Engineer: How does an antibody grip a surface where lysines and glutamates, which favor water, lie among hydrophobic side chains and strand backbone? That is the problem at this site on an ATPase from Ignavibacteriota.

The target sequence is: MKKLISLFAVLLFASSFSYAQESKVVEAEFKISGNCGMCKARLEKVMKIKEVKFAKWDKTTKLMKVAYLSPDITVDSLKHRAAEVGHDTDKFKADDAVYAKLPKCCLYRDNPTTH

The starting Fv is: VH: EVQLVESGGGLVQPGGSLRLSCAASGFTFSDYLMNWVRQAPGKGLEWVGEIESKDYSYTTHYAESVKGRFTISRDDSKNSLYLQMNSLKTEDTAVYYCARLYILRGSYSDDENDEDPWGQGTTVTVSS VL: DIVMTQTPLSLSVTPGQPASISCKSSQSLQQIFGKIFLNWVLQKPGQSPQRLIYEVSKRDSGVPDRFSGSGSGTDFTLKISRVEAEDVGVYYCMQTFDGVTFGQGTKLEIK

A model of the two together, with the target as the first chain:
Amino acid sequence: MKKLISLFAVLLFASSFSYAQESKVVEAEFKISGNCGMCKARLEKVMKIKEVKFAKWDKTTKLMKVAYLSPDITVDSLKHRAAEVGHDTDKFKADDAVYAKLPKCCLYRDNPTTH
Amino acid sequence: EVQLVESGGGLVQPGGSLRLSCAASGFTFSDYLMNWVRQAPGKGLEWVGEIESKDYSYTTHYAESVKGRFTISRDDSKNSLYLQMNSLKTEDTAVYYCARLYILRGSYSDDENDEDPWGQGTTVTVSS
Amino acid sequence: DIVMTQTPLSLSVTPGQPASISCKSSQSLQQIFGKIFLNWVLQKPGQSPQRLIYEVSKRDSGVPDRFSGSGSGTDFTLKISRVEAEDVGVYYCMQTFDGVTFGQGTKLEIK
Repeated sequence: MKKLISLFAVLLFASSFSYAQESKVVEAEFKISGNCGMCKARLEKVMKIKEVKFAKWDKTTKLMKVAYLSPDITVDSLKHRAAEVGHDTDKFKADDAVYAKLPKCCLYRDNPTTH
Repeated sequence: EVQLVESGGGLVQPGGSLRLSCAASGFTFSDYLMNWVRQAPGKGLEWVGEIESKDYSYTTHYAESVKGRFTISRDDSKNSLYLQMNSLKTEDTAVYYCARLYILRGSYSDDENDEDPWGQGTTVTVSS
Repeated sequence: DIVMTQTPLSLSVTPGQPASISCKSSQSLQQIFGKIFLNWVLQKPGQSPQRLIYEVSKRDSGVPDRFSGSGSGTDFTLKISRVEAEDVGVYYCMQTFDGVTFGQGTKLEIK
């Protein structure tokens, strides 16, 4: 009985200390589909939130470089933000209706080019 | 040529107010986070605060020593940065500089800005 | 806030001799995409501050090669290989990784 109670008390203390994790800046790179300078502007704009310290998308390599606060935000959340504005990632695909409303030079699914 | 020119300094009594201006030229002012830095007589440089560009909603941050008393604003149509100083104290006596400083966001700019422009400074004296 | 601590606060150097200024940060200045946001600023007598060094070791245009910067983590150094009369002034380290903070300054004089 007492040993079981002590084990639970230790687990509670460990859980409390785990909650004190501090945010830190981390870097990531991931591919986002897109073609042109308008794509670059849209993608970089959607990354302009307080948890993202830096974001640059390259239209030639298709790579988004980001510096962000972990664990306040995750790479998956950033990929999801790109998909919400019409741009496919490896993990999330843009809704077809959102994609279809992109400017013509941004329709990367049909004929991906660099502008 | 990149230039920053401060103005509006002067003599003011404790508890008074003063508004500083900074006129920018030679770069796309609206793209940049801007800073105020001050230097008390015979002392080192002290960061006062910053204001973000429009893309980051003009968010401001302040040193603890001025928070609640100072307000930074900008007018991108006039290429101008402002510092409203209220409830002034004698310890606010300093030369005030506006500056564009090299930060992470600026490190990948195509402009490759190799300089951090500083203004000439404007003097604020808070004295009875 | 990241506190920057400089040593020495004052330095008197015979012309032609080397000088060295230390700057320590209260937290590691993390490398992000190969860059560390530690800068050195010089304020000459009667002048506005001007940047000398950015990204630890990169000299601004027009800065003589007798100025060199080094360091990582929490420990950074500015060296002047041969001090000249025009080098007098106050040297500040400045971090721009998380907000902006300055060291206390190191006054360089010729003796």

Analyst: Every structure and binding change here is a computational prediction, not an observation. H: and L: mark the binder's heavy and light chains, and unprefixed residues are the target's. Numbering runs sequentially along each chain.

Engineer: Round one is H:L104->F/L:Q30->D. The CDR-H3 leucine rests against K53 and F54, and the CDR-L1 glutamine hydrogen-bonds to the V25 backbone. What happens?

Analyst: The pair is predicted to bind far worse, so the starting design remains the incumbent. No reliable pose emerges. The ring may fit poorly, or aspartate may fail to replace the glutamine's hydrogen bond.

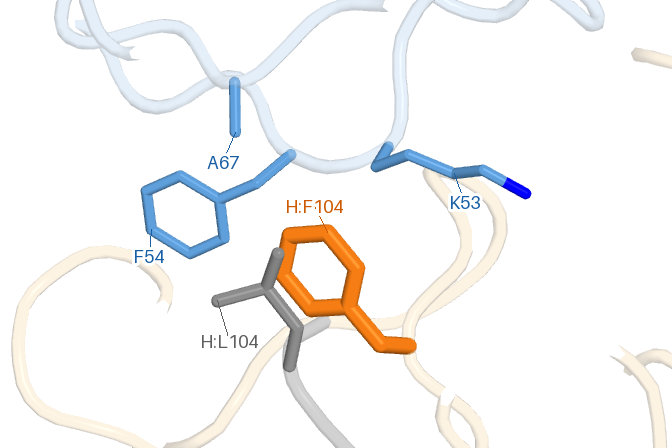
H:L104->F is shown with K53, F54 and A67, with the old side chain gray, the new one orange and target residues blue. Throughout, dashed lines are the polar contacts of just the one model drawn; the text follows the consensus of the predictions, so the two can differ.

Engineer: What about H:D55->S/H:Y108->A? The CDR-H2 aspartate forms a salt bridge with K48, and the CDR-H3 tyrosine lies against F54 and K56.

Analyst: It scores about level with the incumbent and is not kept. Serine grazes K45, alanine has no lasting contact, and L:I32 gains A67. Either the lost contacts matter little here or the changes offset each other.

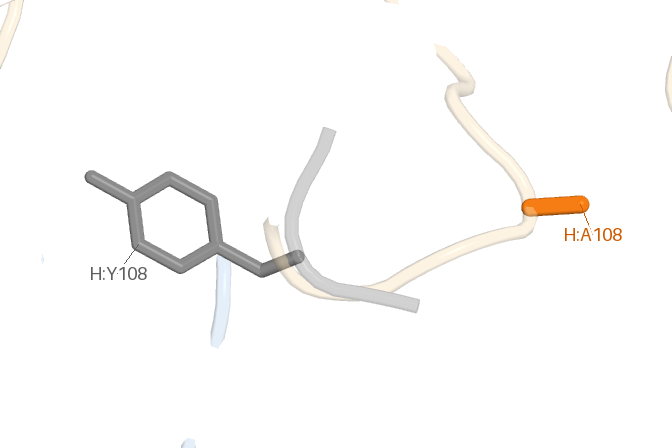
H:Y108->A is shown with the old binder overlaid on the new pose and no target residue near enough to draw.

Engineer: Round three is H:R105->D/L:I32->G. The CDR-H3 arginine brushes V52 and K53, while the CDR-L1 isoleucine sits against V25.

Analyst: That is predicted to destabilize the complex greatly, and the incumbent stays. There is no trustworthy pose to explain it, though glycine removes hydrophobic bulk and could loosen the loop.

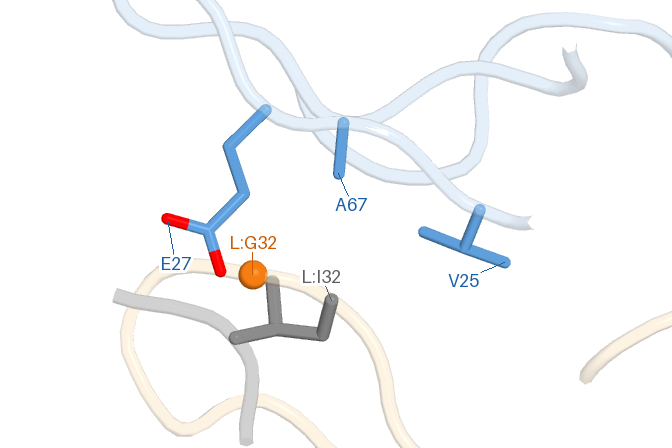
L:I32->G is shown with V25, E27 and A67.

Engineer: And H:R105->Q/L:F97->Y? That changes the same lightly engaged arginine and a CDR-L3 phenylalanine resting on V25.

Analyst: This design is predicted to bind better and becomes the incumbent. Glutamine hydrogen-bonds to the V52 backbone and lies against K53, while tyrosine only skims V25. A neutral amide plausibly suits this lysine-rich stretch better than arginine, but neither substitution is tested alone.

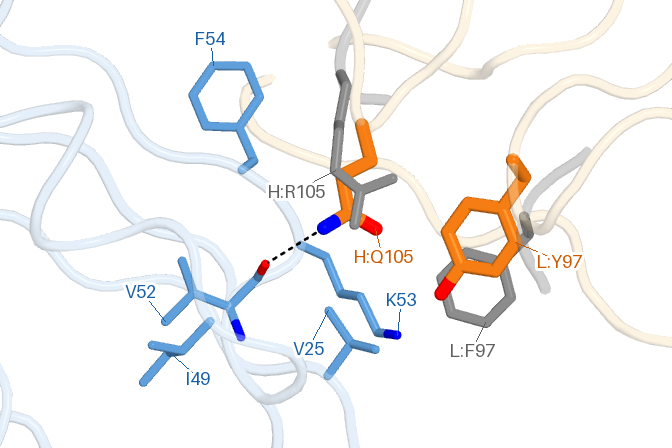
H:R105->Q/L:F97->Y is shown with V25, I49, V52, K53 and F54.

Engineer: Round five is L:K35->M, at a CDR-L1 lysine with no persistent target contact. How does it fare?

Analyst: It is predicted to stabilize the complex and carries forward. Methionine settles against F54, as does L:I32, and H:Y56 gains contact with K45. Replacing a charge with a flexible nonpolar chain probably helps bury the target's ring.

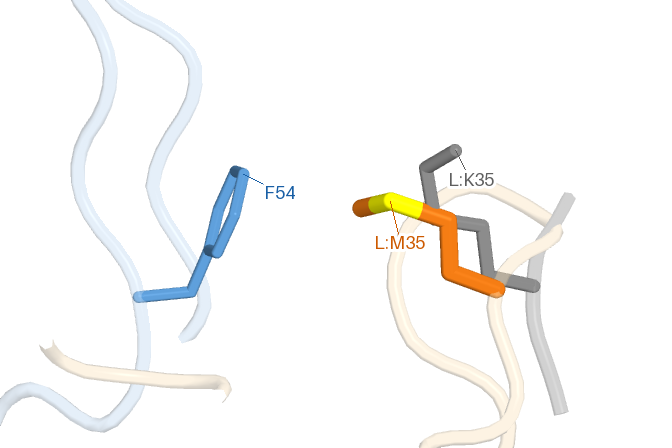
L:K35->M is shown with F54.

Engineer: What does H:Y108->F do? In this incumbent, the tyrosine only grazes K56.

Analyst: It scores below the incumbent and is set aside. Phenylalanine nestles against K48, K53, F54 and A55, but CDR-H2 contacts shift. K48 trades its salt bridge from H:E52 to H:D55, and H:Y56 gains I49 while losing K45 and a hydrogen bond to E44. Those losses may outweigh the added packing.

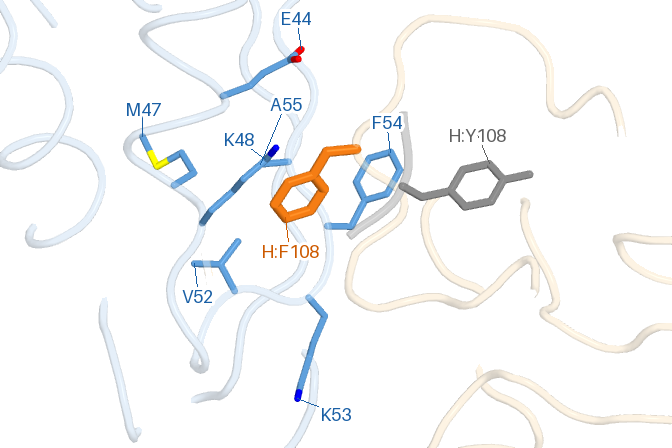
H:Y108->F is shown with nearby residues including K48, K53, F54 and A55, the old binder overlaid on the new pose.

Engineer: Round seven is H:E52->Y/H:Y108->F. The CDR-H2 glutamate pairs with K48, and the tyrosine again starts out brushing K56.

Analyst: Together they are predicted to bind better, and both are kept. H:Y52 has no stable contact and H:F108 just reaches K48. H:D55 now lies against K45 and K48, forming a salt bridge with K45, while H:Y56 releases E44 and K45 and L:Q30 loses its packing against V25. Comparison with round six credits H:E52->Y in this background, perhaps because it removes an acid that would be left without its partner.

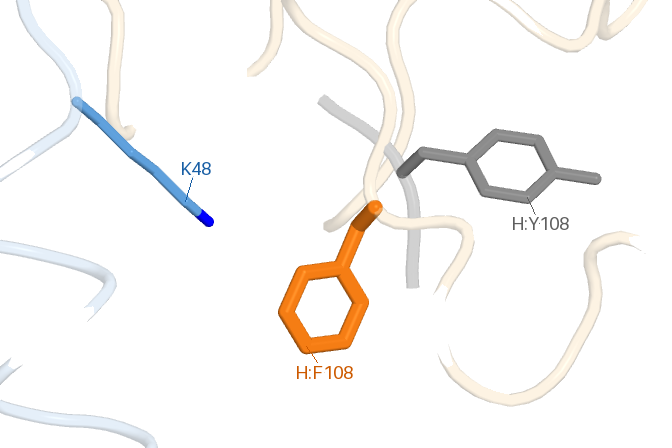
H:Y108->F is shown with K48, the old binder overlaid on the new pose.

Engineer: How about H:Y56->E/L:Q31->Y? The CDR-H2 tyrosine leans on K48, and the CDR-L1 glutamine scarcely meets E27.

Analyst: The result scores far below the incumbent and is dropped. Glutamate contacts K48 and I49, and the new tyrosine still only skims E27. Other heavy-chain contacts form with K48 and K50, but H:D55 loses a salt bridge to K48, and H:Q105 loses its hydrogen bonds to the I49 and K50 backbone. The heavy chain may be seated less favorably, though the cause is not isolated.

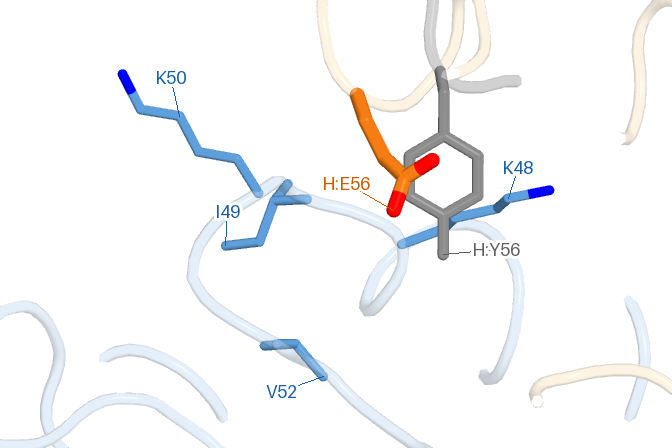
H:Y56->E is shown with K48, I49, K50 and V52.

Engineer: Round nine is H:Q105->W/L:F33->E. The glutamine bonds to K53 and the backbone of I49, K50 and V52. The CDR-L1 phenylalanine lies among E27, F54, K65 and V66, with a backbone hydrogen bond to E27.

Analyst: The pair is predicted to destabilize the complex severely and is discarded. No dependable pose results. Tryptophan probably cannot reproduce the amide's bonding, and glutamate would put charge into a partly nonpolar patch beside E27. Either could be responsible.

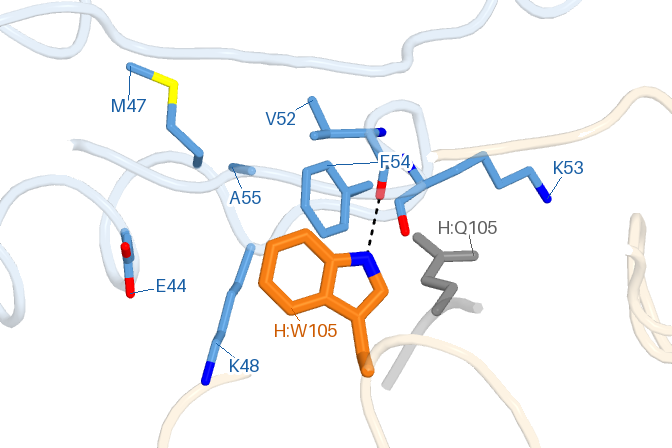
H:Q105->W is shown with nearby residues including K48, V52, K53 and F54.

Engineer: And H:F108->L/L:Y97->R? These rings make only glancing contact, with K48 and V25 respectively.

Analyst: It is predicted to bind much worse, so both rings stay. Neither replacement holds a contact. H:Y56 gains I49, but H:D55 loses its K45 packing, H:L104 loses F54, and L:Q30 loses its bond to V25. One or both rings may help position their neighbors.

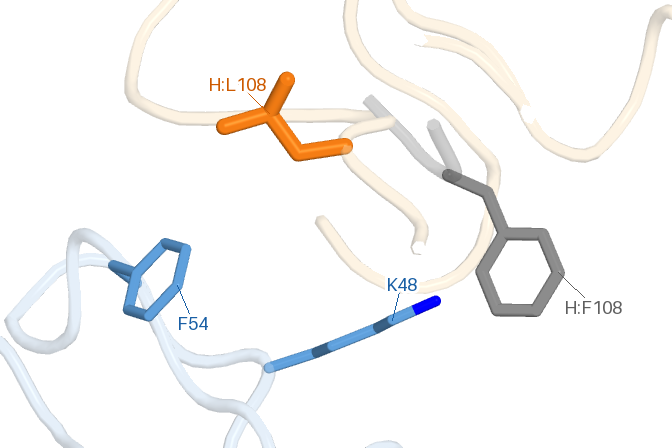
H:F108->L is shown with K48 and F54.

Engineer: Round eleven is H:Y56->T/H:D110->Q. The tyrosine rests on K48, and the CDR-H3 aspartate forms salt bridges with K40 and K56.

Analyst: The incumbent holds, as this scores far below it. Threonine still meets K48, but the new glutamine is disengaged, and H:Q105 loses its bonds to I49 and K50. Both replacements of H:Y56 share that loss, suggesting the ring supports those bonds, although each comes with another substitution.

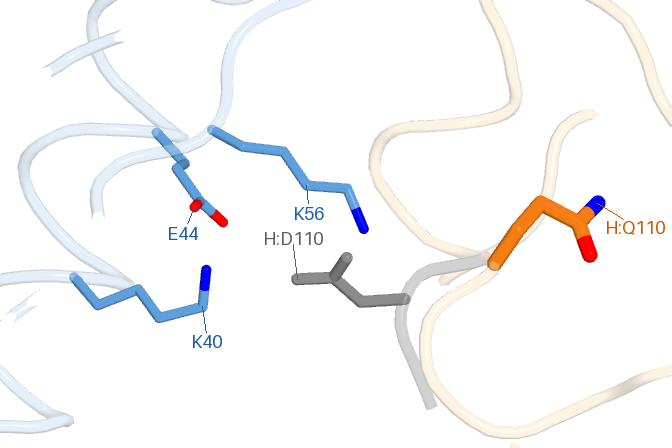
H:D110->Q is shown with K40, E44 and K56.

Engineer: What about H:L104->V alone? The leucine still lies against K53 and F54.

Analyst: Valine is predicted to bind far worse, and leucine stays. The shorter chain keeps K53 but misses F54, and H:Q105 loses its hydrogen bond to K53, although L:F33 gains A67. With round one, this suggests that leucine's reach and shape matter beyond hydrophobicity.

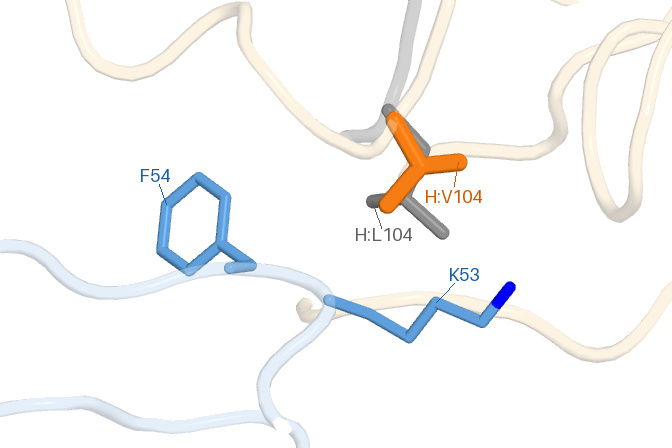
H:L104->V is shown with K53 and F54.

Engineer: Round thirteen is H:D110->N/L:V56->L. The aspartate pairs with K40 and K56, while the CDR-L2 valine has no regular target contact.

Analyst: This scores above the incumbent and replaces it. Neither new residue holds the target, but H:Q105 gains a backbone-to-backbone hydrogen bond with K53. CDR-H3 may settle better despite losing the salt bridges. The contacts do not reveal which substitution helps.

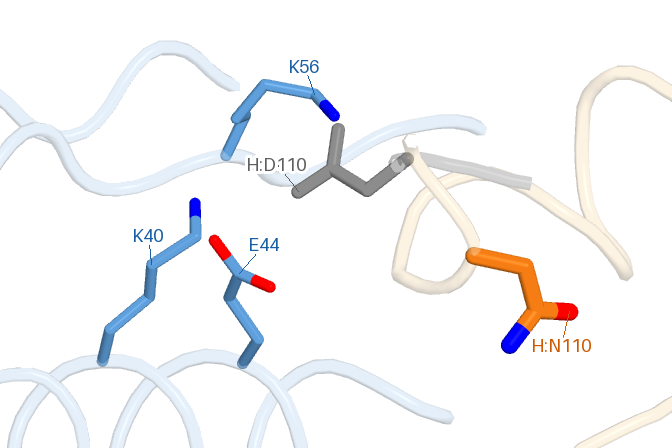
H:D110->N is shown with K40, E44 and K56.

Engineer: And L:F33->Y? The phenylalanine contacts E27, F54, K65 and V66, and retains its backbone bond to E27.

Analyst: It is predicted to destabilize the complex and is not kept. Tyrosine preserves those contacts and adds hydrogen bonds to the A28 and V66 backbone. However, H:Q105 and H:F108 lose backbone bonds to K53 and K56, respectively. Accommodating the hydroxyl may shift the target away from CDR-H3.

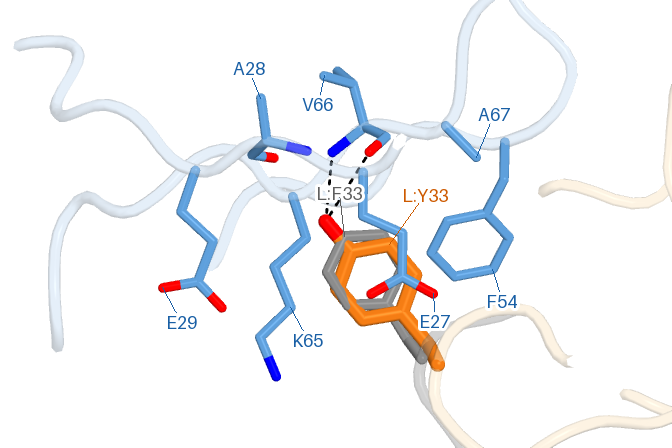
L:F33->Y is shown with nearby residues including E27, A28, F54, K65 and V66.

Engineer: Which design comes out best overall?

Analyst: The round thirteen design, which is predicted to bind far better than the start, with a confidently modelled interface. It carries H:E52->Y/H:R105->Q/H:Y108->F/H:D110->N/L:K35->M/L:V56->L/L:F97->Y.

Its sequence is: VH: EVQLVESGGGLVQPGGSLRLSCAASGFTFSDYLMNWVRQAPGKGLEWVGEIYSKDYSYTTHYAESVKGRFTISRDDSKNSLYLQMNSLKTEDTAVYYCARLYILQGSFSNDENDEDPWGQGTTVTVSS VL: DIVMTQTPLSLSVTPGQPASISCKSSQSLQQIFGMIFLNWVLQKPGQSPQRLIYELSKRDSGVPDRFSGSGSGTDFTLKISRVEAEDVGVYYCMQTYDGVTFGQGTKLEIK

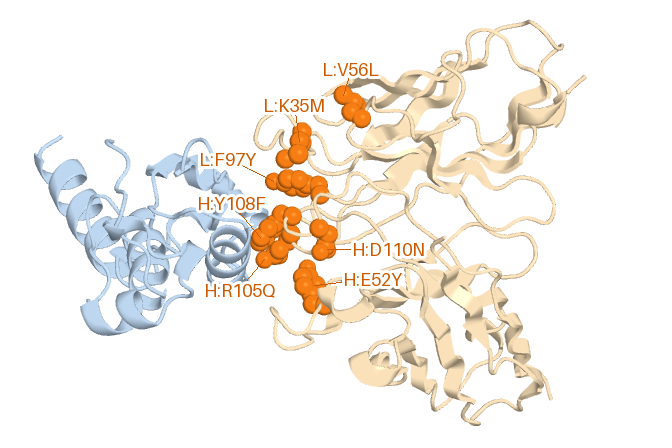
The whole final complex is shown with the target pale blue, the binder pale orange and side chains that differ from the start as orange spheres.

Engineer: So what does this target want from a binder?

Analyst: The predictions favor nonpolar side chains around F54: leucine at H:104, phenylalanine at H:108 and L:33, isoleucine at L:32 and methionine at L:35. They also favor neutral amides that bond to target backbone, with H:Q105 engaging I49, K50, V52 and K53, and L:Q30 engaging V25. Around K48, H:D55 supplies an acid, H:Y56 a ring and H:S109 a hydrogen bond.

They disfavor shortening H:L104, adding a hydroxyl to L:F33, and introducing H:F108 while keeping H:E52. Paired substitutions also caution against removing the rings at H:56, H:108 and L:97. Not every target lysine needs an acidic partner, and a new contact can cost more than it adds when it disturbs the backbone hydrogen bonds of CDR-H3.